# Fitting a minibinder to a xyloglucanase surface

A site that mixes aromatic rings with acidic and amide side chains poses a chemical problem: a binder must cover nonpolar surface while compensating any polar groups it takes away from water. Here that site belongs to xyloglucan-specific endo-beta-1,4-glucanase 1 from *Phytophthora nicotianae*, and the binder is an 81-residue helical miniprotein.

Target sequence: GEYCGQWDWAKSTQYTVYNNLWNKNAAASGSQCTGVDKISGSTIGWHTSYTWTGGAATEVKSYSNAALIFSPKQIKNIKTIPTKMKYSYSHSSGTFVADVSYDLFTSSTATGKNEYEIMIWLAAYGGAGPISSTGKAIATVTIGSNSFKLYKGPNGSTTVFSFVATKTITNFTADLQKFLTYLVNSQGLPSSQYLITLEAGTEPFVGTNAKMTVSSYSAAVN

Starting binder sequence: MRPFNLTEEEAERKARAIIEDEIEEFRGQKDENGEYISPREAIREALEAQKDRLEHHPQYFRQAPELGEEALKQLERRLNQ

Predicted complex (target, then binder):
């Protein structure tokens, strides 16, 4: 079914799919509803539909996402993080600003507070941009067949790294461990950090009759 | 553009909007006798919902952790007055 409440979610064996309208009051008006469309083994299809009008176009309104259910594991002990994400996005004419992104968090303990946030943006529609101390990329990195600009900046006590694809990716296959090991080797991420969160979804800023349909999503931490 | 670090003032303001919206949602509910729940009971329901979110659904506030904690503090303060 579909759920439209600010804090509604649907839980399966391997994923919790959140509506997560955490910042809805930054919009002058709007709504968003999320639903799980199918589950086949470790693969899910899901969607989120919304209108967000008014308020600051630079403020995210929500982060509807699929969160992987897994036991925290230190980066140095992770062999692979295979993932696939295939999606499409439609919207009415007019202003449309959103990203499609993975959001990962790490901590020095398995149950600790966030210390590092790693985002992987598959798409940046309408000029959406990541957290950045300088406003400029600190590196350009090729991972697999895709090129990303890397940004770094703080969010409270959390250090945020954001890999922003240089071209929109709508059919993504990757081993996310390669992103983490790049950060360990080149950007000071300690390999002793536990990966505690792995999510993928969309951050809408503004849009009318917008819908992201994730036709196929899977992730695992091995 | 994702939100940057929230100042104390920004977190306080945004948290107030969140909790007031949820309190009003509970106040709009009727019990089996057709009676609206009391304002204090609505605050209690909102507090329990926020505790549950912070404990079992940390993803809701990972992008703005100070917001989730401030909302909890404001609800506790209102209930203890």
């Amino acid at each position: 079914g579909e759920y439209c409440g600010q804090w509604d979610w649907a839980k399966s064996t391997q994923y919790t799919v959140y509506n997560n309208l955490w910042n809805k009051n930054a919009a002058a008006s709007g709504s968003q509803c999320t639903g799980v469309d199918k589950i086949s083994g470790s693969t899910i299809g899901w969607h989120t539909s919304y209108t967000w009008t008014g308020g600051a176009a630079t403020e995210v309104k929500s982060y509807s996402n699929a969160a992987l259910i897994f036991s925290p594991k230190q980066i140095k002990n992770i062999k692979t993080i295979p993932t696939k994400m295939k999606y499409s996005y439609s919207h009415s004419s007019g202003t449309f600003v959103a990203d499609v992104s993975y959001d990962l968090f790490t901590s020095s303990t398995a149950t600790g507070k966030n210390e590092y946030e790693i985002m992987i943006w598959l798409a940046a529609y309408g000029g959406a941009g990541p957290i950045s101390s300088t406003g400029k990329a600190i590196a350009t990195v090729t991972i697999g067949s895709n090129s990303f600009k890397l940004y770094k900046g703080p969010n409270g006590s959390t250090t945020v790294f954001s890999f922003v694809a240089t071209k929109t990716i709508t059919n993504f296959t990757a081993d996310l461990q390669k992103f983490l090991t790049y950060l360990v080797n080149s950007q000071g991420l300690p390999s002793s950090q536990y990966l505690i969160t792995l999510e993928a979804g969309t951050e809408p800023f503004v849009g009318t009759n917008a819908k992201m349909t994730v036709s196929s999503y899977s992730a695992a931490v091995n | 553009m994702r939100p940057f670090n929230l100042t104390e003032e920004e977190a306080e303001r945004k948290a107030r909007a969140i909790i007031e919206d949820e309190i009003e949602e509970f106040r709009g509910q009727k019990d089996e006798n057709g009676e609206y729940i009391s304002p204090r009971e609505a605050i209690r329901e909102a507090l329990e919902a926020q505790k549950d979110r912070l404990e079992h659904h940390p993803q809701y506030f990972r992008q703005a952790p100070e917001l989730g904690e401030e909302a909890l503090k404001q609800l506790e303060r209102r209930l203890n007055q």

All structures and binding effects below are computed predictions, not laboratory measurements. Each design makes one mutation in the parent sequence, meaning the best binder so far.

## Helix 3 and the N-terminal loop

Could Arg62→Thr cost the binder some of its grip on the target?

Result: No, the predicted grip stays about as before. Neither version of this helix 3 residue gives a reliably placed complex, so there are no contacts to interpret. The starting binder remains the parent sequence.

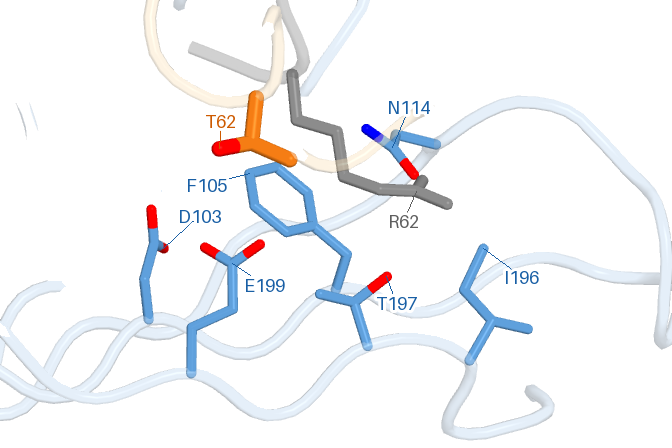
Arg62→Thr, with the old side chain gray, the new one orange and target residues, including Phe105, Asn114 and Thr197, blue. Each close-up shows one of several predicted models, with close polar atoms joined by dashes; only those that persist from model to model count as bonds in the text.

Is Pro3→Trp favourable or unfavourable for binding?

Result: Neither; it looks neutral in the model. The binder's placement remains uncertain with a large aromatic ring in its N-terminal loop, and proline stays.

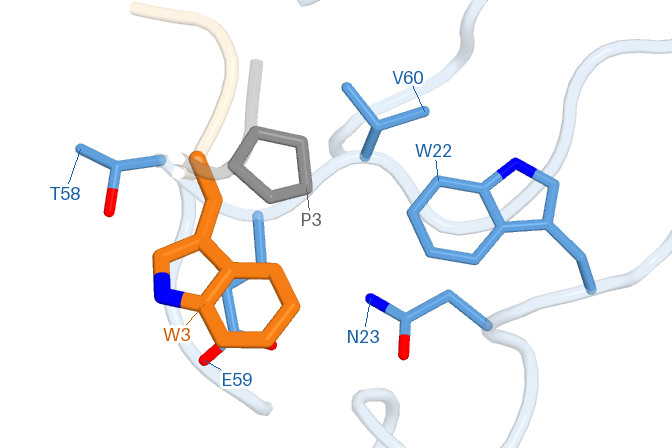
Pro3→Trp, shown with target Trp22, Thr58 and Val60.

Would Phe4→Leu be a step backward for this binder?

Result: No, it is a predicted step forward, and it is kept. The binder now takes a defined position, with Leu4 just grazing target Ile131 and Asn155. A smaller side chain may let the loop settle, although such light contact does not explain the gain by itself.

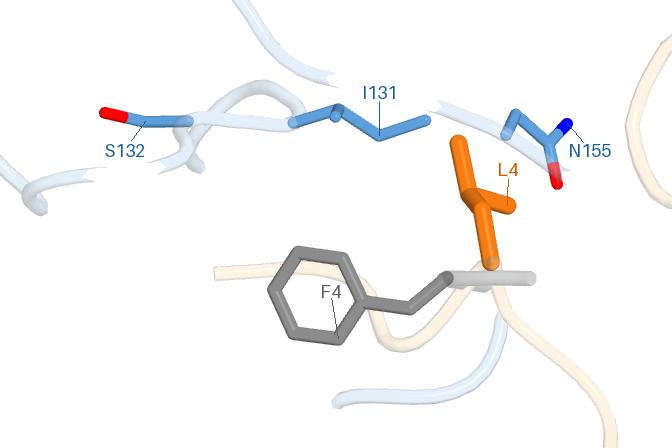
Phe4→Leu, shown with target Ile131, Ser132 and Asn155.

How does Tyr60→Leu alter the interaction between binder and target?

Result: The predicted interaction is greatly enhanced. In helix 3, Tyr60 lies against target Trp7, Tyr18 and Asn20 and hydrogen-bonds to the Trp7 backbone. Leucine gives up that bond but keeps the same neighbours. Elsewhere, binder Ile18 reaches target Trp7, and binder Asp21 forms a salt bridge with target Lys24. The more compact leucine may fit this aromatic patch better and let helix 1 approach. Leu60 is carried forward.

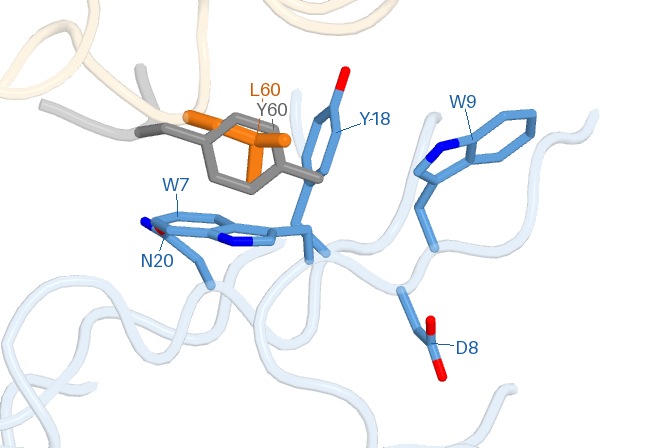
Tyr60→Leu, shown with target Trp7, Tyr18 and Asn20.

Can the Arg62→Phe variant out-bind the parent sequence?

Result: Yes, it is predicted to. Both side chains rest against target Phe105, Asn114 and Ile196, and the binder backbone still bonds to Asn114. Arginine's side-chain hydrogen bonds to target Asn114 and Thr197 disappear, while binder Gln59 gains one to target Tyr18. A neutral ring probably suits these partly nonpolar surroundings better than a charge that is costly to remove from water. Phe62 joins the parent sequence.

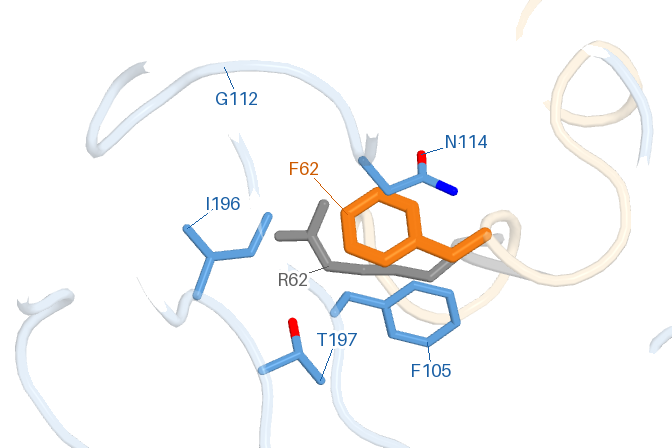
Arg62→Phe, shown with target Phe105, Asn114 and Ile196.

## The face of helix 1

Could Ala17→Thr loosen the binder's hold?

Result: No, the modelled hold is much the same. Either residue touches target Asn25, and threonine's hydroxyl adds no hydrogen bond to the target. New contacts near the binder's N-terminus accompany a lost bond between binder Gln63 and target Glu203. Alanine is retained.

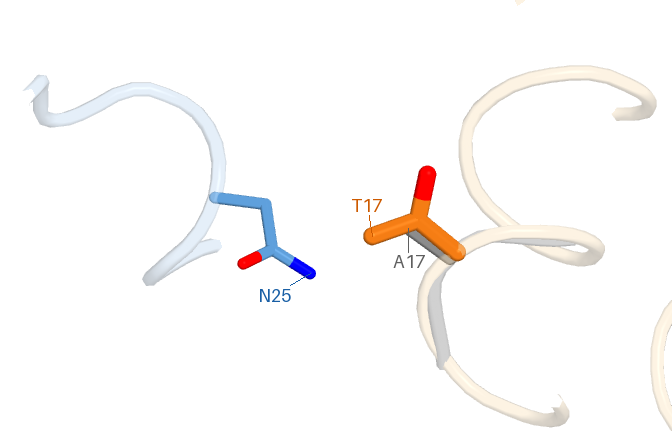
Ala17→Thr, shown with target Asn25.

Is Ile18→Trp a favourable or an unfavourable mutation?

Result: Unfavourable, according to the prediction. Ile18 sits against target Trp7. Tryptophan also reaches target Gln6 and Trp22, hydrogen-bonding to the latter's backbone. However, binder Lys14 loses its salt bridge to target Glu59, and binder Ala17 leaves target Asn25. The bulky ring may displace its own helix, costing more than its new contacts return. Isoleucine stays.

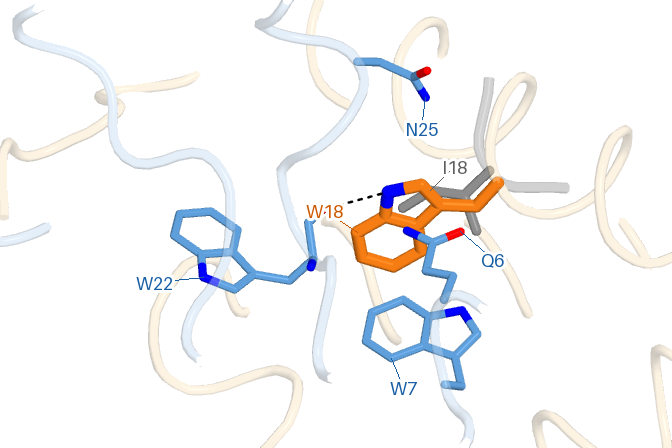
Ile18→Trp, shown with target Gln6, Trp7 and Trp22.

## From helix 3 into helix 4

Would Gln59→Leu set this binder back?

Result: Yes, predicted binding worsens sharply. Leucine preserves glutamine's contact with target Thr197 but cannot replace its hydrogen bond to target Tyr18. Binder Gln63 also loses its bonds to target Asn155 and Glu203 and its packing against Trp22. The amide at position 59 may therefore help align this whole stretch, and it is retained.

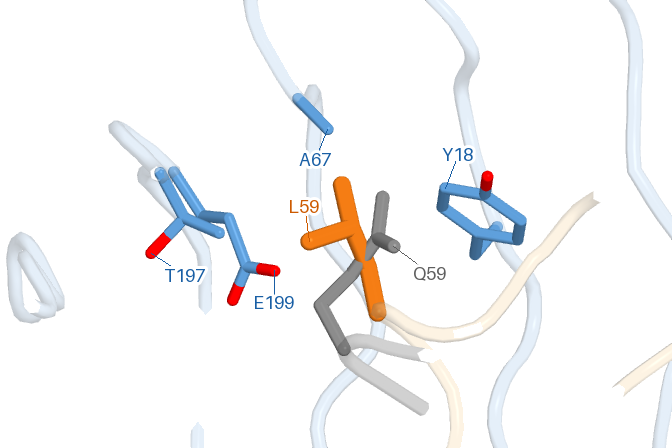
Gln59→Leu, shown with target Tyr18 and Thr197.

How does Phe62→Gln change the binder's interaction with the target?

Result: The computed interaction is diminished. Glutamine still meets target Phe105 and hydrogen-bonds to Thr197, but phenylalanine's contacts with target Asn114 and Ile196 are gone, as is the bond from binder Gln59 to target Tyr18. Together with the arginine comparison, this suggests that nonpolar coverage matters more here than a bond to Thr197. Phe62 stays.

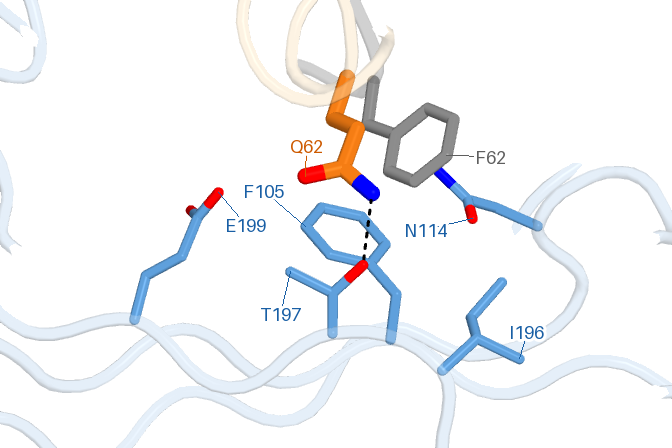
Phe62→Gln, shown with target Phe105, Asn114, Ile196 and Thr197.

Can the Gln63→Leu design bind better than the parent sequence?

Result: No, it is predicted to fall short. From the loop after helix 3, Gln63 hydrogen-bonds to target Trp22, Asp103 and Glu203, touches Tyr63 and bonds through its backbone to Asn155. Leucine keeps only a nonpolar contact with Trp22. It has no amide to offer the target's acidic groups, which probably explains the loss. Glutamine is kept.

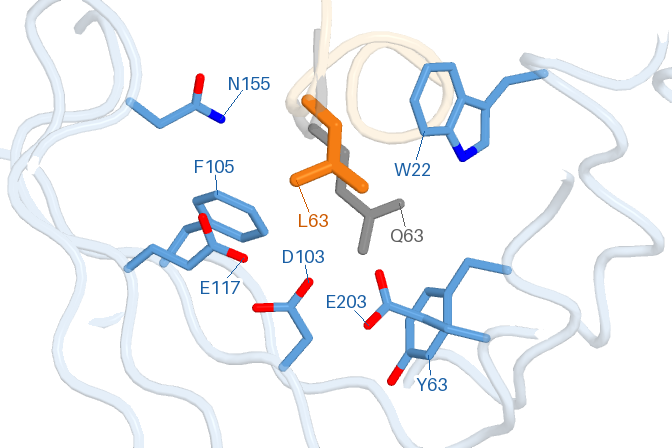
Gln63→Leu, shown with target Trp22, Asp103 and Glu203.

## The N-terminal loop and the start of helix 4

Could Leu4→His weaken the binder's grip?

Result: No, the expected grip is about unchanged. In the current parent sequence, Leu4 only brushes target Glu59. Histidine lies against target Ile131 and Ser132 and bonds to the backbone at Ser132, Pro154 and, through its own backbone, Gly156. These bonds may merely repay the cost of shedding water. Leucine remains.

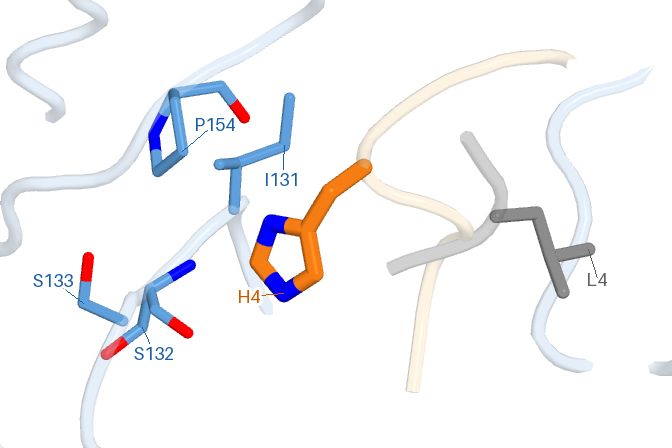
Leu4→His, with the old binder laid onto the new pose, shown with target Ile131, Ser132 and Pro154.

Is Pro65→His favourable or unfavourable for binding?

Result: Strongly unfavourable in the model. Pro65 makes only glancing contact with target Asn155 and Thr158, and histidine scarcely reaches target Lys113. Yet the binder shifts position, breaking the links from its Gln59 to target Tyr18 and from its Phe62 to target Asn114. Direct contacts do not explain so large a loss; proline's rigid ring may instead shape the start of helix 4. Proline is retained.

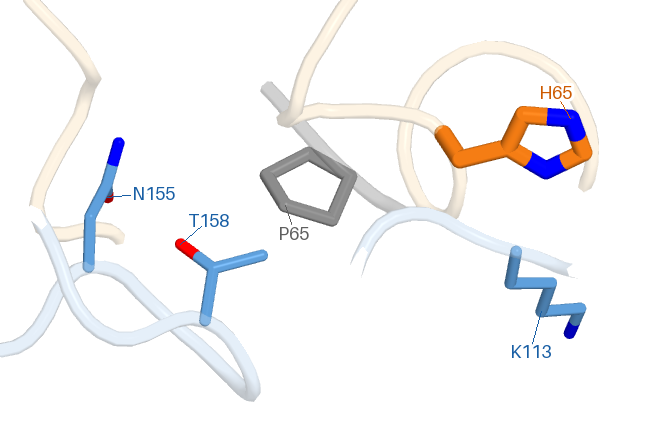
Pro65→His, shown with target Lys113, Asn155 and Thr158.

Would Pro3→Ile be a step backward?

Result: No, predicted binding moves forward. Pro3 touches target Ile131, whereas isoleucine rests against target Thr58 and forms a backbone-to-backbone hydrogen bond with it. Binder Arg2 gains a similar bond to target Gly129, and binder Leu4 and Asn5 engage target Asn155. Replacing proline frees the backbone and restores its NH, which may help the loop lie along the target. Tryptophan showed no such benefit, but it was tested in a binder with no settled placement. Ile3 is carried forward.

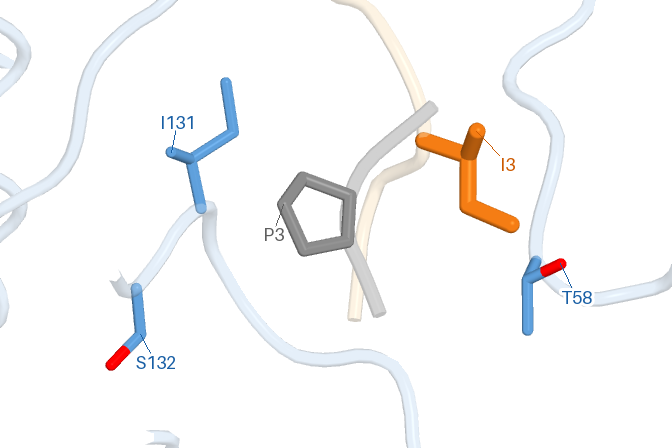
Pro3→Ile, shown with target Thr58, Ile131 and Ser132.

How does Leu4→Arg alter the interaction?

Result: The predicted interaction is diminished. Leu4 now nestles among target Trp22, Ile131 and Asn155. Arginine leaves Asn155 and adds salt bridges to target Glu117 and Glu203, while binder Ile3 loses its packing against target Thr58 and binder Asn5 its bonds to target Pro154 and Asn155. Binder Arg2 already pairs with those glutamates in the parent sequence, so another arginine may add little while distorting the loop. Leucine stays.

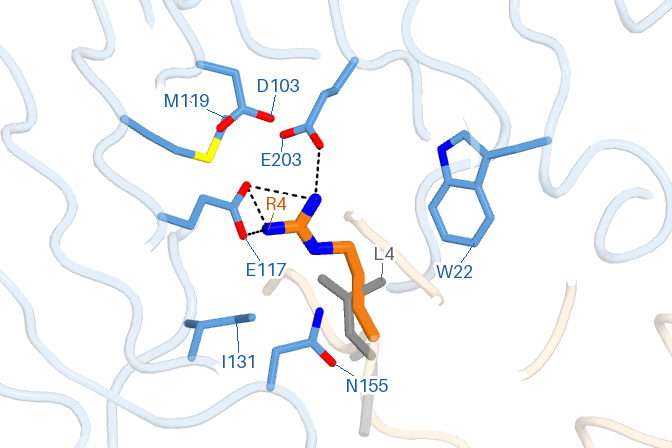
Leu4→Arg, shown with target Trp22, Glu117, Ile131 and Glu203.

## The whole interface

The best design combines Pro3→Ile/Phe4→Leu/Tyr60→Leu/Arg62→Phe. It is predicted to bind far better than the starting binder, and its interface is modelled with confidence.

Final binder sequence: MRILNLTEEEAERKARAIIEDEIEEFRGQKDENGEYISPREAIREALEAQKDRLEHHPQLFFQAPELGEEALKQLERRLNQ

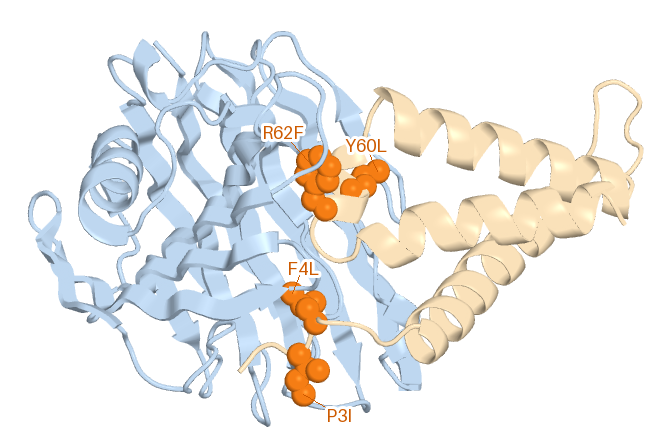
The final complex, with the target pale blue, the binder pale orange and side chains that differ from the start as orange spheres.

The predictions favour nonpolar side chains at two helix 3 positions: leucine at 60, against target Trp7 and Tyr18, and phenylalanine at 62, against target Phe105. Beside them they favour amides, with binder Gln59 bonding to target Tyr18 and binder Gln63 to target Trp22, Asp103 and Glu203. Proline is preferred to histidine at 65, despite its slight contact.

In the binder's N-terminal loop, the favoured Ile3 and Leu4 combine aliphatic contacts with backbone hydrogen bonds along the loop, while Arg2 pairs with target Glu117 and Glu203. Helix 1 supplies Ile18 against target Trp7 and salt bridges from Lys14 and Asp21, although Arg2, Lys14 and Asp21 were never varied.

The predictions argue against tryptophan at binder position 18, arginine at 4, glutamine or arginine at 62, and leucine at 59 or 63. They favour side chains that match the local chemistry while leaving their neighbours' contacts intact.